The target is a CoA-binding domain-containing protein from the yeast Brettanomyces, of which this sequence may represent a single domain: MSAIKQFFSDKTHYFVVGASTQPEKYGNKVLKWYIDHELPVTPVNPNAETKIYGLPVLESLAEALKRHFDKDHPKISVSFVTPPKVSLREIQMVADISALTEIQSLWFQPGSCDDDVINFCECFGFSKEKGNLIDGECILVEGEEGLMK

The starting design is a 69-residue minibinder: MEYREEMKRFLRERNIGRYGIEDDDFVEAALEVMRFLKELKESGEISEEEQQRLAQDFFEAYREVAAER

Co-folded model of the target and the binder:
Amino acid sequence: MSAIKQFFSDKTHYFVVGASTQPEKYGNKVLKWYIDHELPVTPVNPNAETKIYGLPVLESLAEALKRHFDKDHPKISVSFVTPPKVSLREIQMVADISALTEIQSLWFQPGSCDDDVINFCECFGFSKEKGNLIDGECILVEGEEGLMK
Amino acid sequence: MEYREEMKRFLRERNIGRYGIEDDDFVEAALEVMRFLKELKESGEISEEEQQRLAQDFFEAYREVAAER
């Protein structure tokens, strides 16, 4: 099974880290893509407005994960549309609350990770080889493949 | 827990724990530890499961040192 298809498994909730109110930015386009495909998604941005497309914006991925995880919950897949250092900081905050095991898959939009981010994720069991880490692919181009049965 | 005490010593020597998880010195220390764990795993000295446990233990060590500040 391809990494893209694994990212979109059944009963998954999605997060867009780096979501934006500005339509010309990829953080907006990626969030809209999830909405247009009727996928359950939550925007994350420490510096954004309180809502984007009517969706409440959370300040961090770690804060988002804290709010809902004391029992049975959906699988979690995360899109990153952030500079590599911001991506790393968000992931480190999730590691700090011991919640990286709650994440099924990480998708880094082009420019959203570097070797440091990838090496960090690999220490926690995320890799391209395992199919739970995606980089170098754009969801706006490749995401439809993951939704096909 | 021998590795956890070594990790705490490492963090104390670098005066890490004063400025929170987002501190650049902590970010760099975490990257150093993760690279070291990757080398141990690639050499066969630790398993992948142990690598993941030790990576998480580093964050436990950080919380303990930060609480001392």

The site on the target consists mainly of two helical stretches, Leu88 to Asp96 and Asp116 to Phe124, with Lys130 nearby. The binder meets it with its second and third helices and the loop preceding the second. All structures and outcomes here are computed and would need testing by experiment. Each variant is compared with the parent, the best design up to that point. Mutations are always in the binder, and residues numbered 88 or higher belong to the target.

The first variant changes glutamine 51 to asparagine, and the predicted interface is far less stable. In the parent, Gln51 of the third helix rests against the target's Cys123. The variant has no reliable docked position. Asparagine is one carbon shorter and less suited to a helix, so it may both reach less well and weaken its own support.

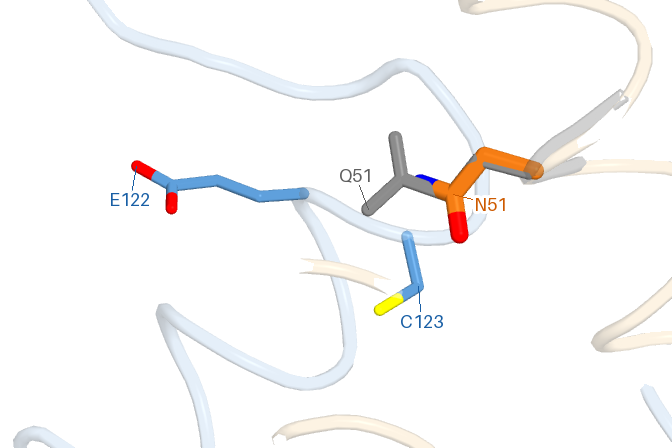
Glutamine 51 to asparagine beside the target's Glu122 and Cys123, with the old side chain gray, the new one orange and target residues blue. In every panel, a dashed line is a polar contact in that particular model; the description keeps to bonds found in a majority of the models.

Changing glutamine 52 to arginine is predicted to make the binder stick much less tightly. Gln52 lies against the target's Phe124 and Gly125, whereas the arginine variant cannot be placed with confidence. A longer, positively charged side chain may fit poorly here, close to the target's Lys130.

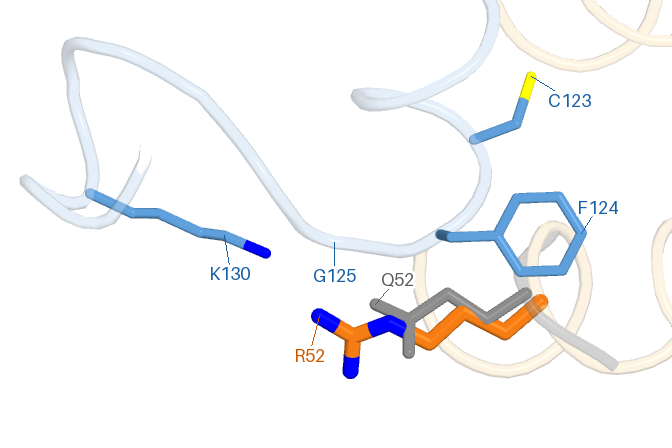
Glutamine 52 to arginine, overlaid on the parent's pose, near the target's Phe124, Gly125 and Lys130.

Together, alanine 30 to glycine, methionine 34 to tyrosine and glutamate 60 to serine are expected to lower affinity greatly, and the binding arrangement becomes uncertain. In the parent, Met34 of the second helix fits against the target's Phe120, Cys123 and Phe124, Ala30 grazes Gln92 and Phe120, and Glu60 makes no lasting contact. A rigid tyrosine could crowd this hydrophobic patch and glycine could loosen the helix, but their effects cannot be separated.

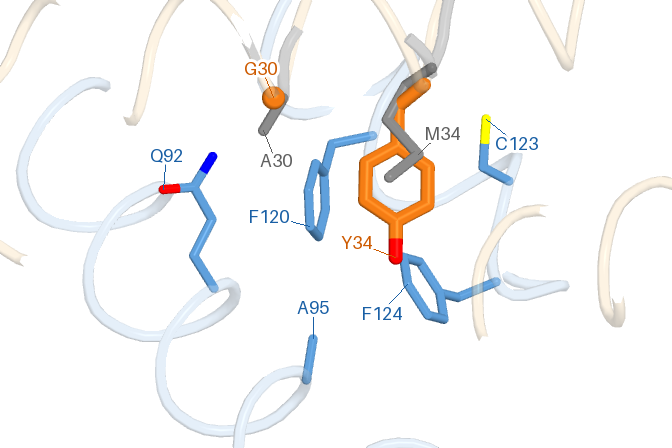
Methionine 34 to tyrosine and alanine 30 to glycine, overlaid on the parent's pose, with the target's Gln92, Phe120, Cys123 and Phe124.

With isoleucine 21 to histidine, methionine 34 to proline and glutamine 56 to histidine, the modelled interface is far less stable and has no dependable geometry. In the parent, loop residue Ile21 touches the target's Asp96, while Gln56 hydrogen-bonds to Ser98 and the backbone of Ala95 and packs against Ser98 and Phe124. Proline is a plausible culprit, since it interrupts a helix and removes methionine's reach into the hydrophobic patch.

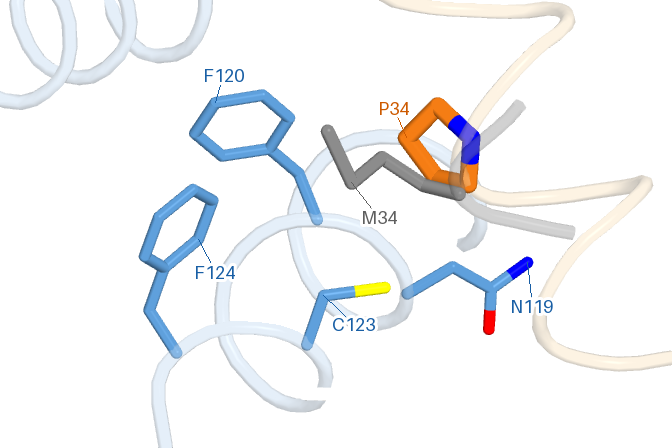
Methionine 34 to proline opposite the target's Phe120, Cys123 and Phe124.

With glutamine 56 to histidine alone, the binder is predicted to hold on about as well as before. His56 keeps the contact with the target's Phe124 but lacks both the hydrogen bonds and the packing against Ser98. Those interactions thus appear dispensable, and this mutation alone does not account for the preceding result. The parent retains glutamine.

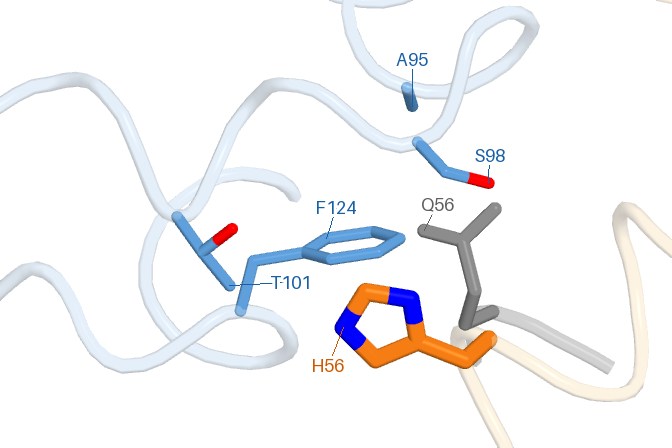
Glutamine 56 to histidine among the target's Ala95, Ser98 and Phe124.

Changing glutamate 48 to tyrosine is expected to reduce affinity sharply. Glu48, early in the third helix, forms a salt bridge with the target's Lys130. Neutral tyrosine cannot supply that charge pairing, which may be why no convincing complex emerges.

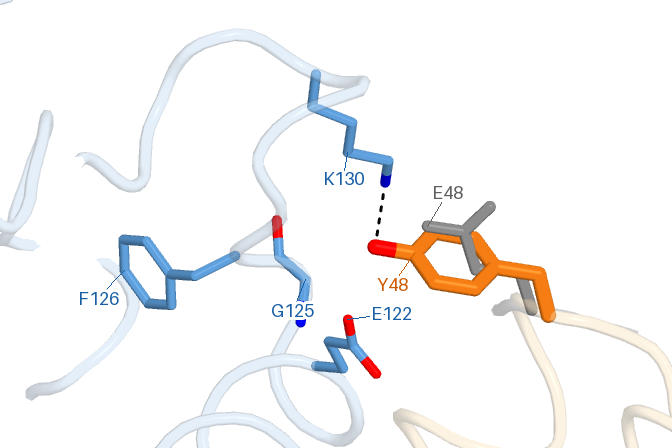
Glutamate 48 to tyrosine near the target's Phe126 and Lys130.

After phenylalanine 59 to isoleucine, the computed interface is much less stable. Phe59 spans both target helices, touching Gln92, Ala95 and Asp96 on one and Phe120 and Phe124 on the other. The variant's placement is uncertain. Isoleucine is also hydrophobic, but its shorter, branched shape probably cannot fill the space of a flat ring.

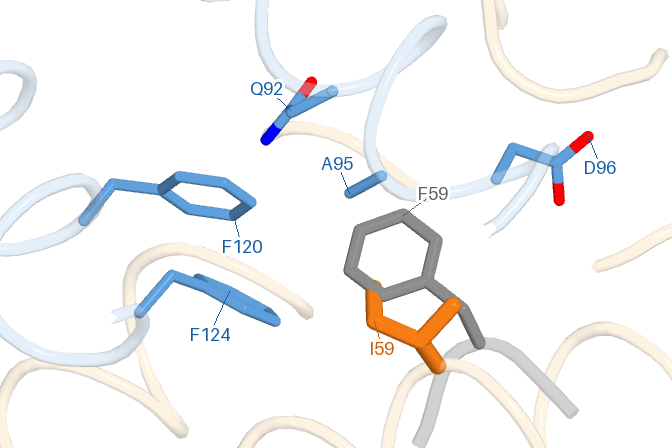
Phenylalanine 59 to isoleucine amid the target's Gln92, Ala95, Asp96, Phe120 and Phe124.

Combining glutamate 22 to aspartate, valine 27 to proline and phenylalanine 59 to tyrosine is predicted to loosen the binder's grip, and leaves its position in doubt. In the parent, Glu22 brushes the target's Arg89 and Met93, and Val27 rests on Gln92. Tyrosine keeps the ring at 59 but brings a hydroxyl into a largely nonpolar space, while proline may distort the second helix. Neither explanation is tested separately.

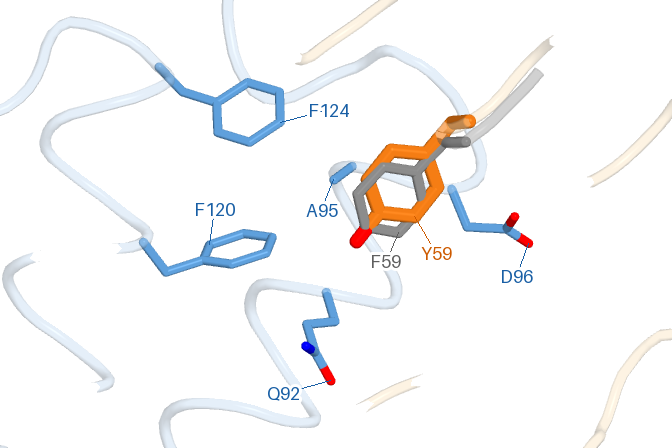
Phenylalanine 59 to tyrosine with the target's Gln92, Ala95, Asp96, Phe120 and Phe124.

Changing isoleucine 21 to phenylalanine is expected to lower affinity. The larger side chain keeps the contact with the target's Asp96 and extends to Gln92 and Met93. The added contacts do not explain the decline, and they show that touching more of the target need not help.

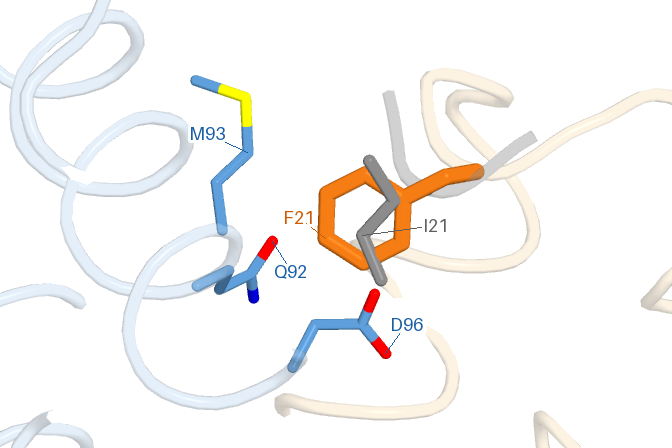
Isoleucine 21 to phenylalanine beside the target's Gln92, Met93 and Asp96.

After glutamate 42 to alanine, the predicted interface is more stable, and this variant becomes the parent. Neither residue at this position in the second helix steadily touches the target, but the binder's Lys38, one turn away, gains packing against Cys123. The benefit may be indirect, with helix-friendly alanine steadying the backbone or freeing the lysine from a neighboring negative charge.

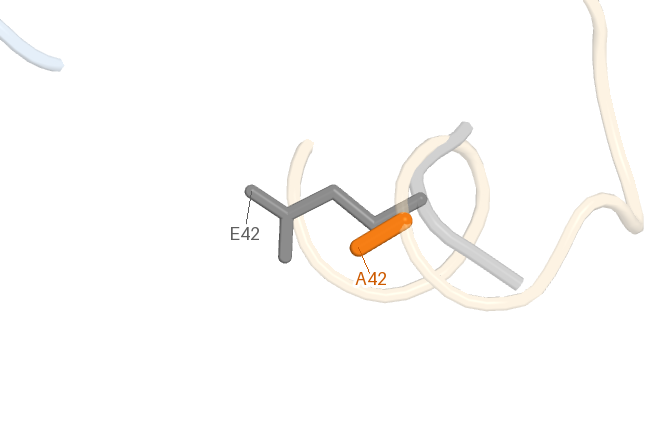
Glutamate 42 to alanine, with no target residue near enough to show.

Introducing isoleucine 21 to valine, aspartate 25 to proline and glutamine 51 to methionine is predicted to make the binder stick much more tightly, and all three pass into the new parent. Val21 keeps the contact with the target's Asp96 and adds Met93. Met51 rests on Cys123 as glutamine did, offering similar length with a more hydrophobic surface. Position 25 has no steady target contact before or after, but lies at the start of the second helix, where proline is often well accommodated. Any of the three could contribute.

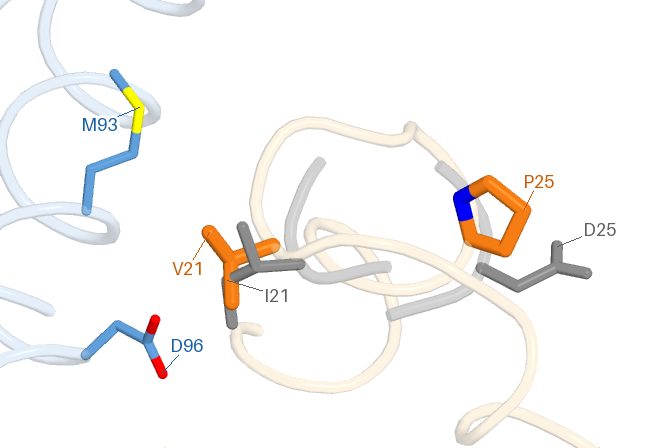
Isoleucine 21 to valine and aspartate 25 to proline, with the target's Met93 and Asp96.

Changing glutamate 6 to glutamine is expected to weaken affinity. This position in the first helix stays clear of the target in both designs, although the binder's Glu22 gains packing against the target's Arg89. The contacts offer no clear reason for the loss.

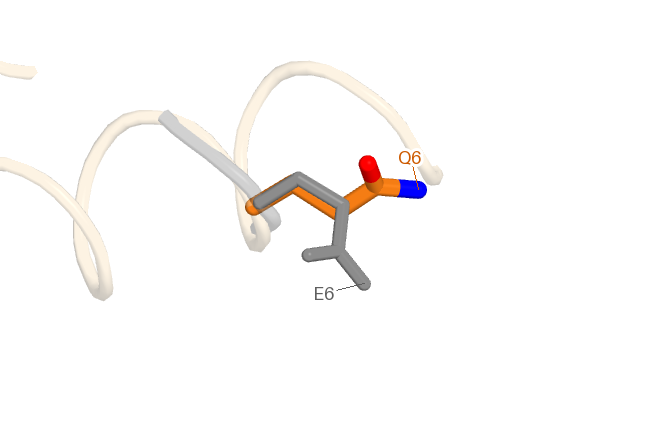
Glutamate 6 to glutamine, with no target residue within drawing distance.

With glutamate 22 to glycine, the modelled interface is more stable, and the mutation is carried forward. In the parent, the backbone of Glu22 hydrogen-bonds to the target's Arg89, whereas Gly22 only skims that residue. Meanwhile the binder's Val21 gains contact with Gln92. Glycine's conformational freedom may let the loop settle better, outweighing the lost bond.

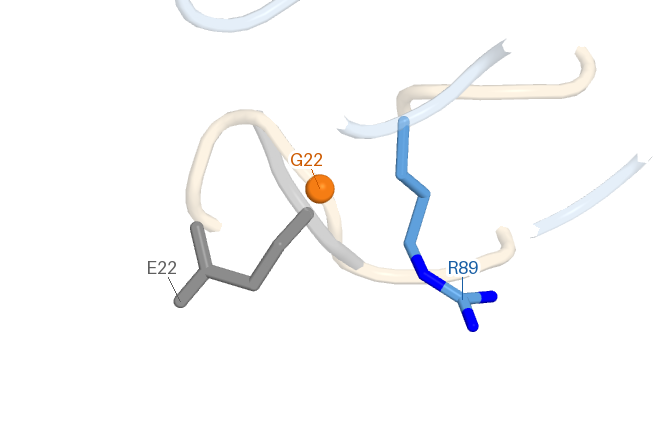
Glutamate 22 to glycine next to the target's Arg89.

Changing leucine 31 to tyrosine is predicted to make the binder hold far less tightly. Leu31, in the second helix, fits against the target's Leu88 and Asp116. No trustworthy placement is found with tyrosine, suggesting that this space suits a compact aliphatic side chain better than a long aromatic one.

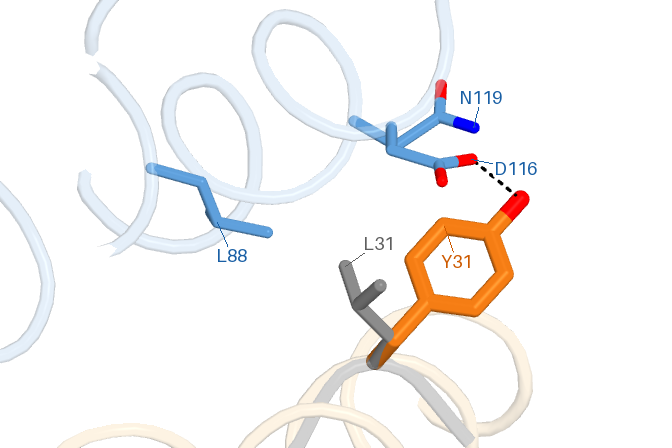
Leucine 31 to tyrosine near the target's Leu88, Asp116 and Asn119.

Leucine 31 to tyrosine, now with alanine 55 to tryptophan and arginine 63 to tyrosine, is expected to lower affinity greatly, leaving the complex poorly defined. In the parent, Ala55 sits against the target's Cys123 and Phe124, and Arg63 both forms a salt bridge with Asp96 and hydrogen-bonds to its backbone. The variant adds bulk and removes a charge pair, but Tyr31 is already damaging alone, so the cost of the other two is unknown.

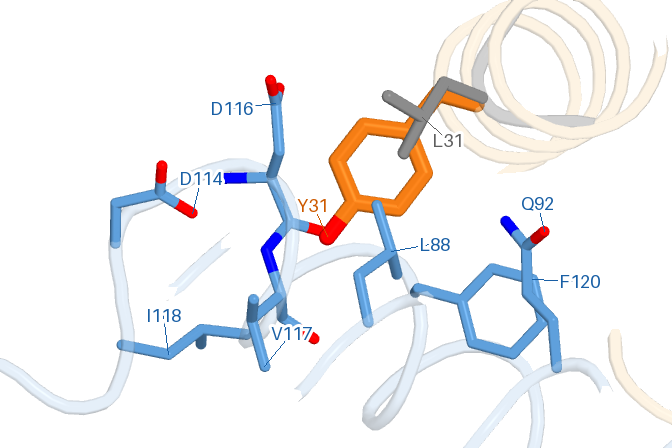
Leucine 31 to tyrosine, overlaid on the parent's pose, among the target's Leu88, Gln92, Asp116 and Phe120.

After alanine 55 to isoleucine, the computed interface is far less stable and its geometry unresolved. Alanine's methyl group already reaches the target's Cys123 and Phe124 from the third helix. A bulky, branched replacement probably holds the two surfaces apart despite being hydrophobic.

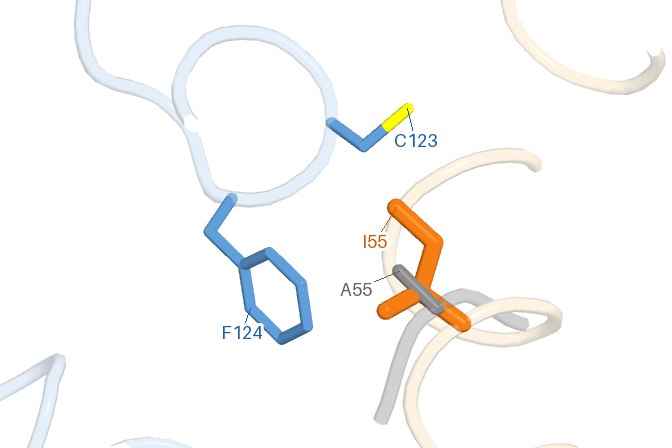
Isoleucine in place of alanine 55, overlaid on the parent's pose, against the target's Cys123 and Phe124.

Changing phenylalanine 26 to tyrosine is predicted to loosen binding considerably. Phe26, early in the second helix, lightly touches the target's Gln92, and Tyr26 grazes both Gln92 and Asp96. However, the binder's Val21 and Phe59 both lose their packing against Gln92. The added hydroxyl may therefore disturb how neighboring side chains meet the target.

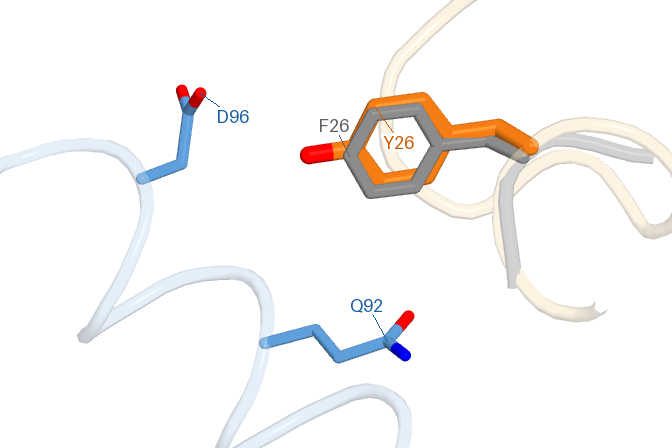
Phenylalanine 26 to tyrosine beside the target's Gln92 and Asp96.

Together, leucine 31 to phenylalanine, glutamate 48 to arginine and arginine 63 to glutamine are expected to cut affinity steeply, with no reliable docking. An aromatic ring again replaces the leucine that meets the target's Leu88 and Asp116. Arg48 sets a positive charge where glutamate paired with Lys130, and neutral Gln63 cannot form the salt bridge to Asp96. Each could hurt, but their shares are unresolved.

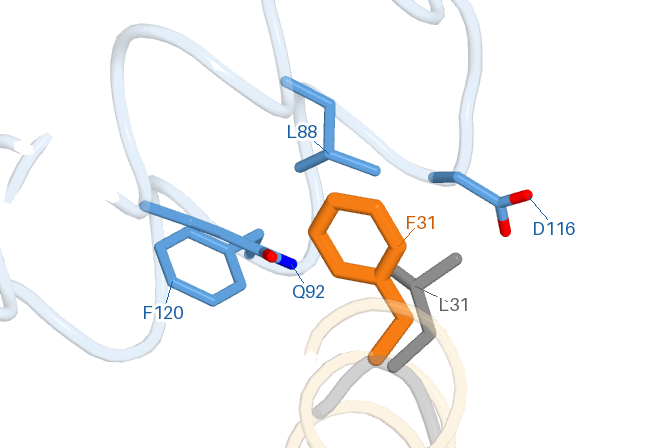
Leucine 31 to phenylalanine, overlaid on the parent's pose, with the target's Leu88, Gln92, Asp116 and Phe120.

With alanine 55 to lysine, the predicted interface is much less stable, and the binder's position is again uncertain. Lysine puts a long, charged side chain where a methyl group met the target's Cys123 and Phe124. Since the chemically different isoleucine also fares badly, limited room is the likeliest common cause.

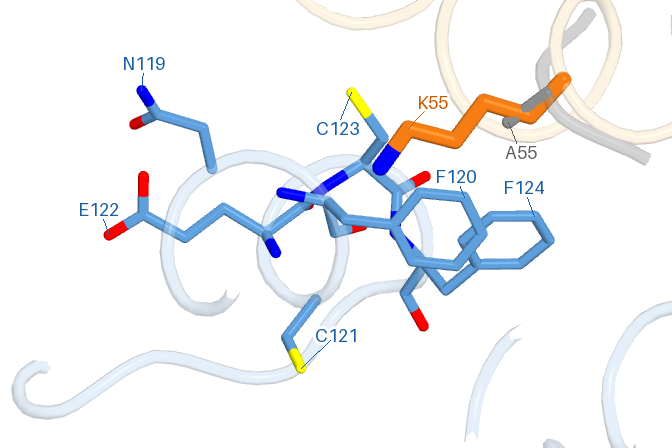
Alanine 55 to lysine, overlaid on the parent's pose, near the target's Phe120, Glu122, Cys123 and Phe124.

The best design overall carries isoleucine 21 to valine, glutamate 22 to glycine, aspartate 25 to proline, glutamate 42 to alanine and glutamine 51 to methionine. It has a confidently modelled interface and is predicted to bind far better than the starting design: MEYREEMKRFLRERNIGRYGVGDDPFVEAALEVMRFLKELKASGEISEEEMQRLAQDFFEAYREVAAER

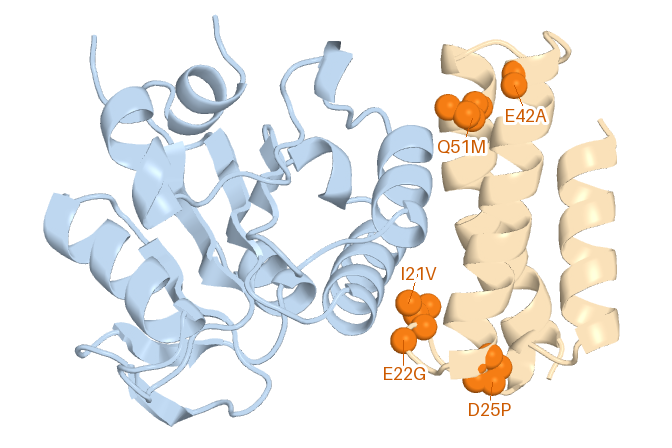
The final complex, with the target pale blue, the binder pale orange and the side chains that differ from the start as orange spheres.

For this target, the predictions favor a closely fitted hydrophobic center. The target's Phe120, Cys123 and Phe124 are covered by the binder's flexible Met34, small Ala55 and aromatic Phe59, whose ring also reaches the other target helix. Alongside, Met51 lies on Cys123, Gln52 on Phe124 and Gly125, and the aliphatic Val27 and Leu31 on Leu88. Position 56 accepts glutamine or histidine against Phe124. In the loop, the favored design has a modest valine at 21 and glycine at 22, followed by proline at 25 and alanine at 42 in the second helix.

Complementary charges surround this center. The binder's Asp24 and Glu48 pair with the target's Arg89 and Lys130, while its Arg35, Lys38 and Arg63 pair with Asp116, Glu122 and Asp96, respectively. Of these, only Glu48 is tested alone.

The predictions argue against enlarging position 55, placing aromatic rings at 21 or 31, adding a hydroxyl to Phe26, shortening position 51 or putting arginine at 52. They also favor keeping the ring at 59 and the negative charges at 48 and, for less obvious reasons, at 6.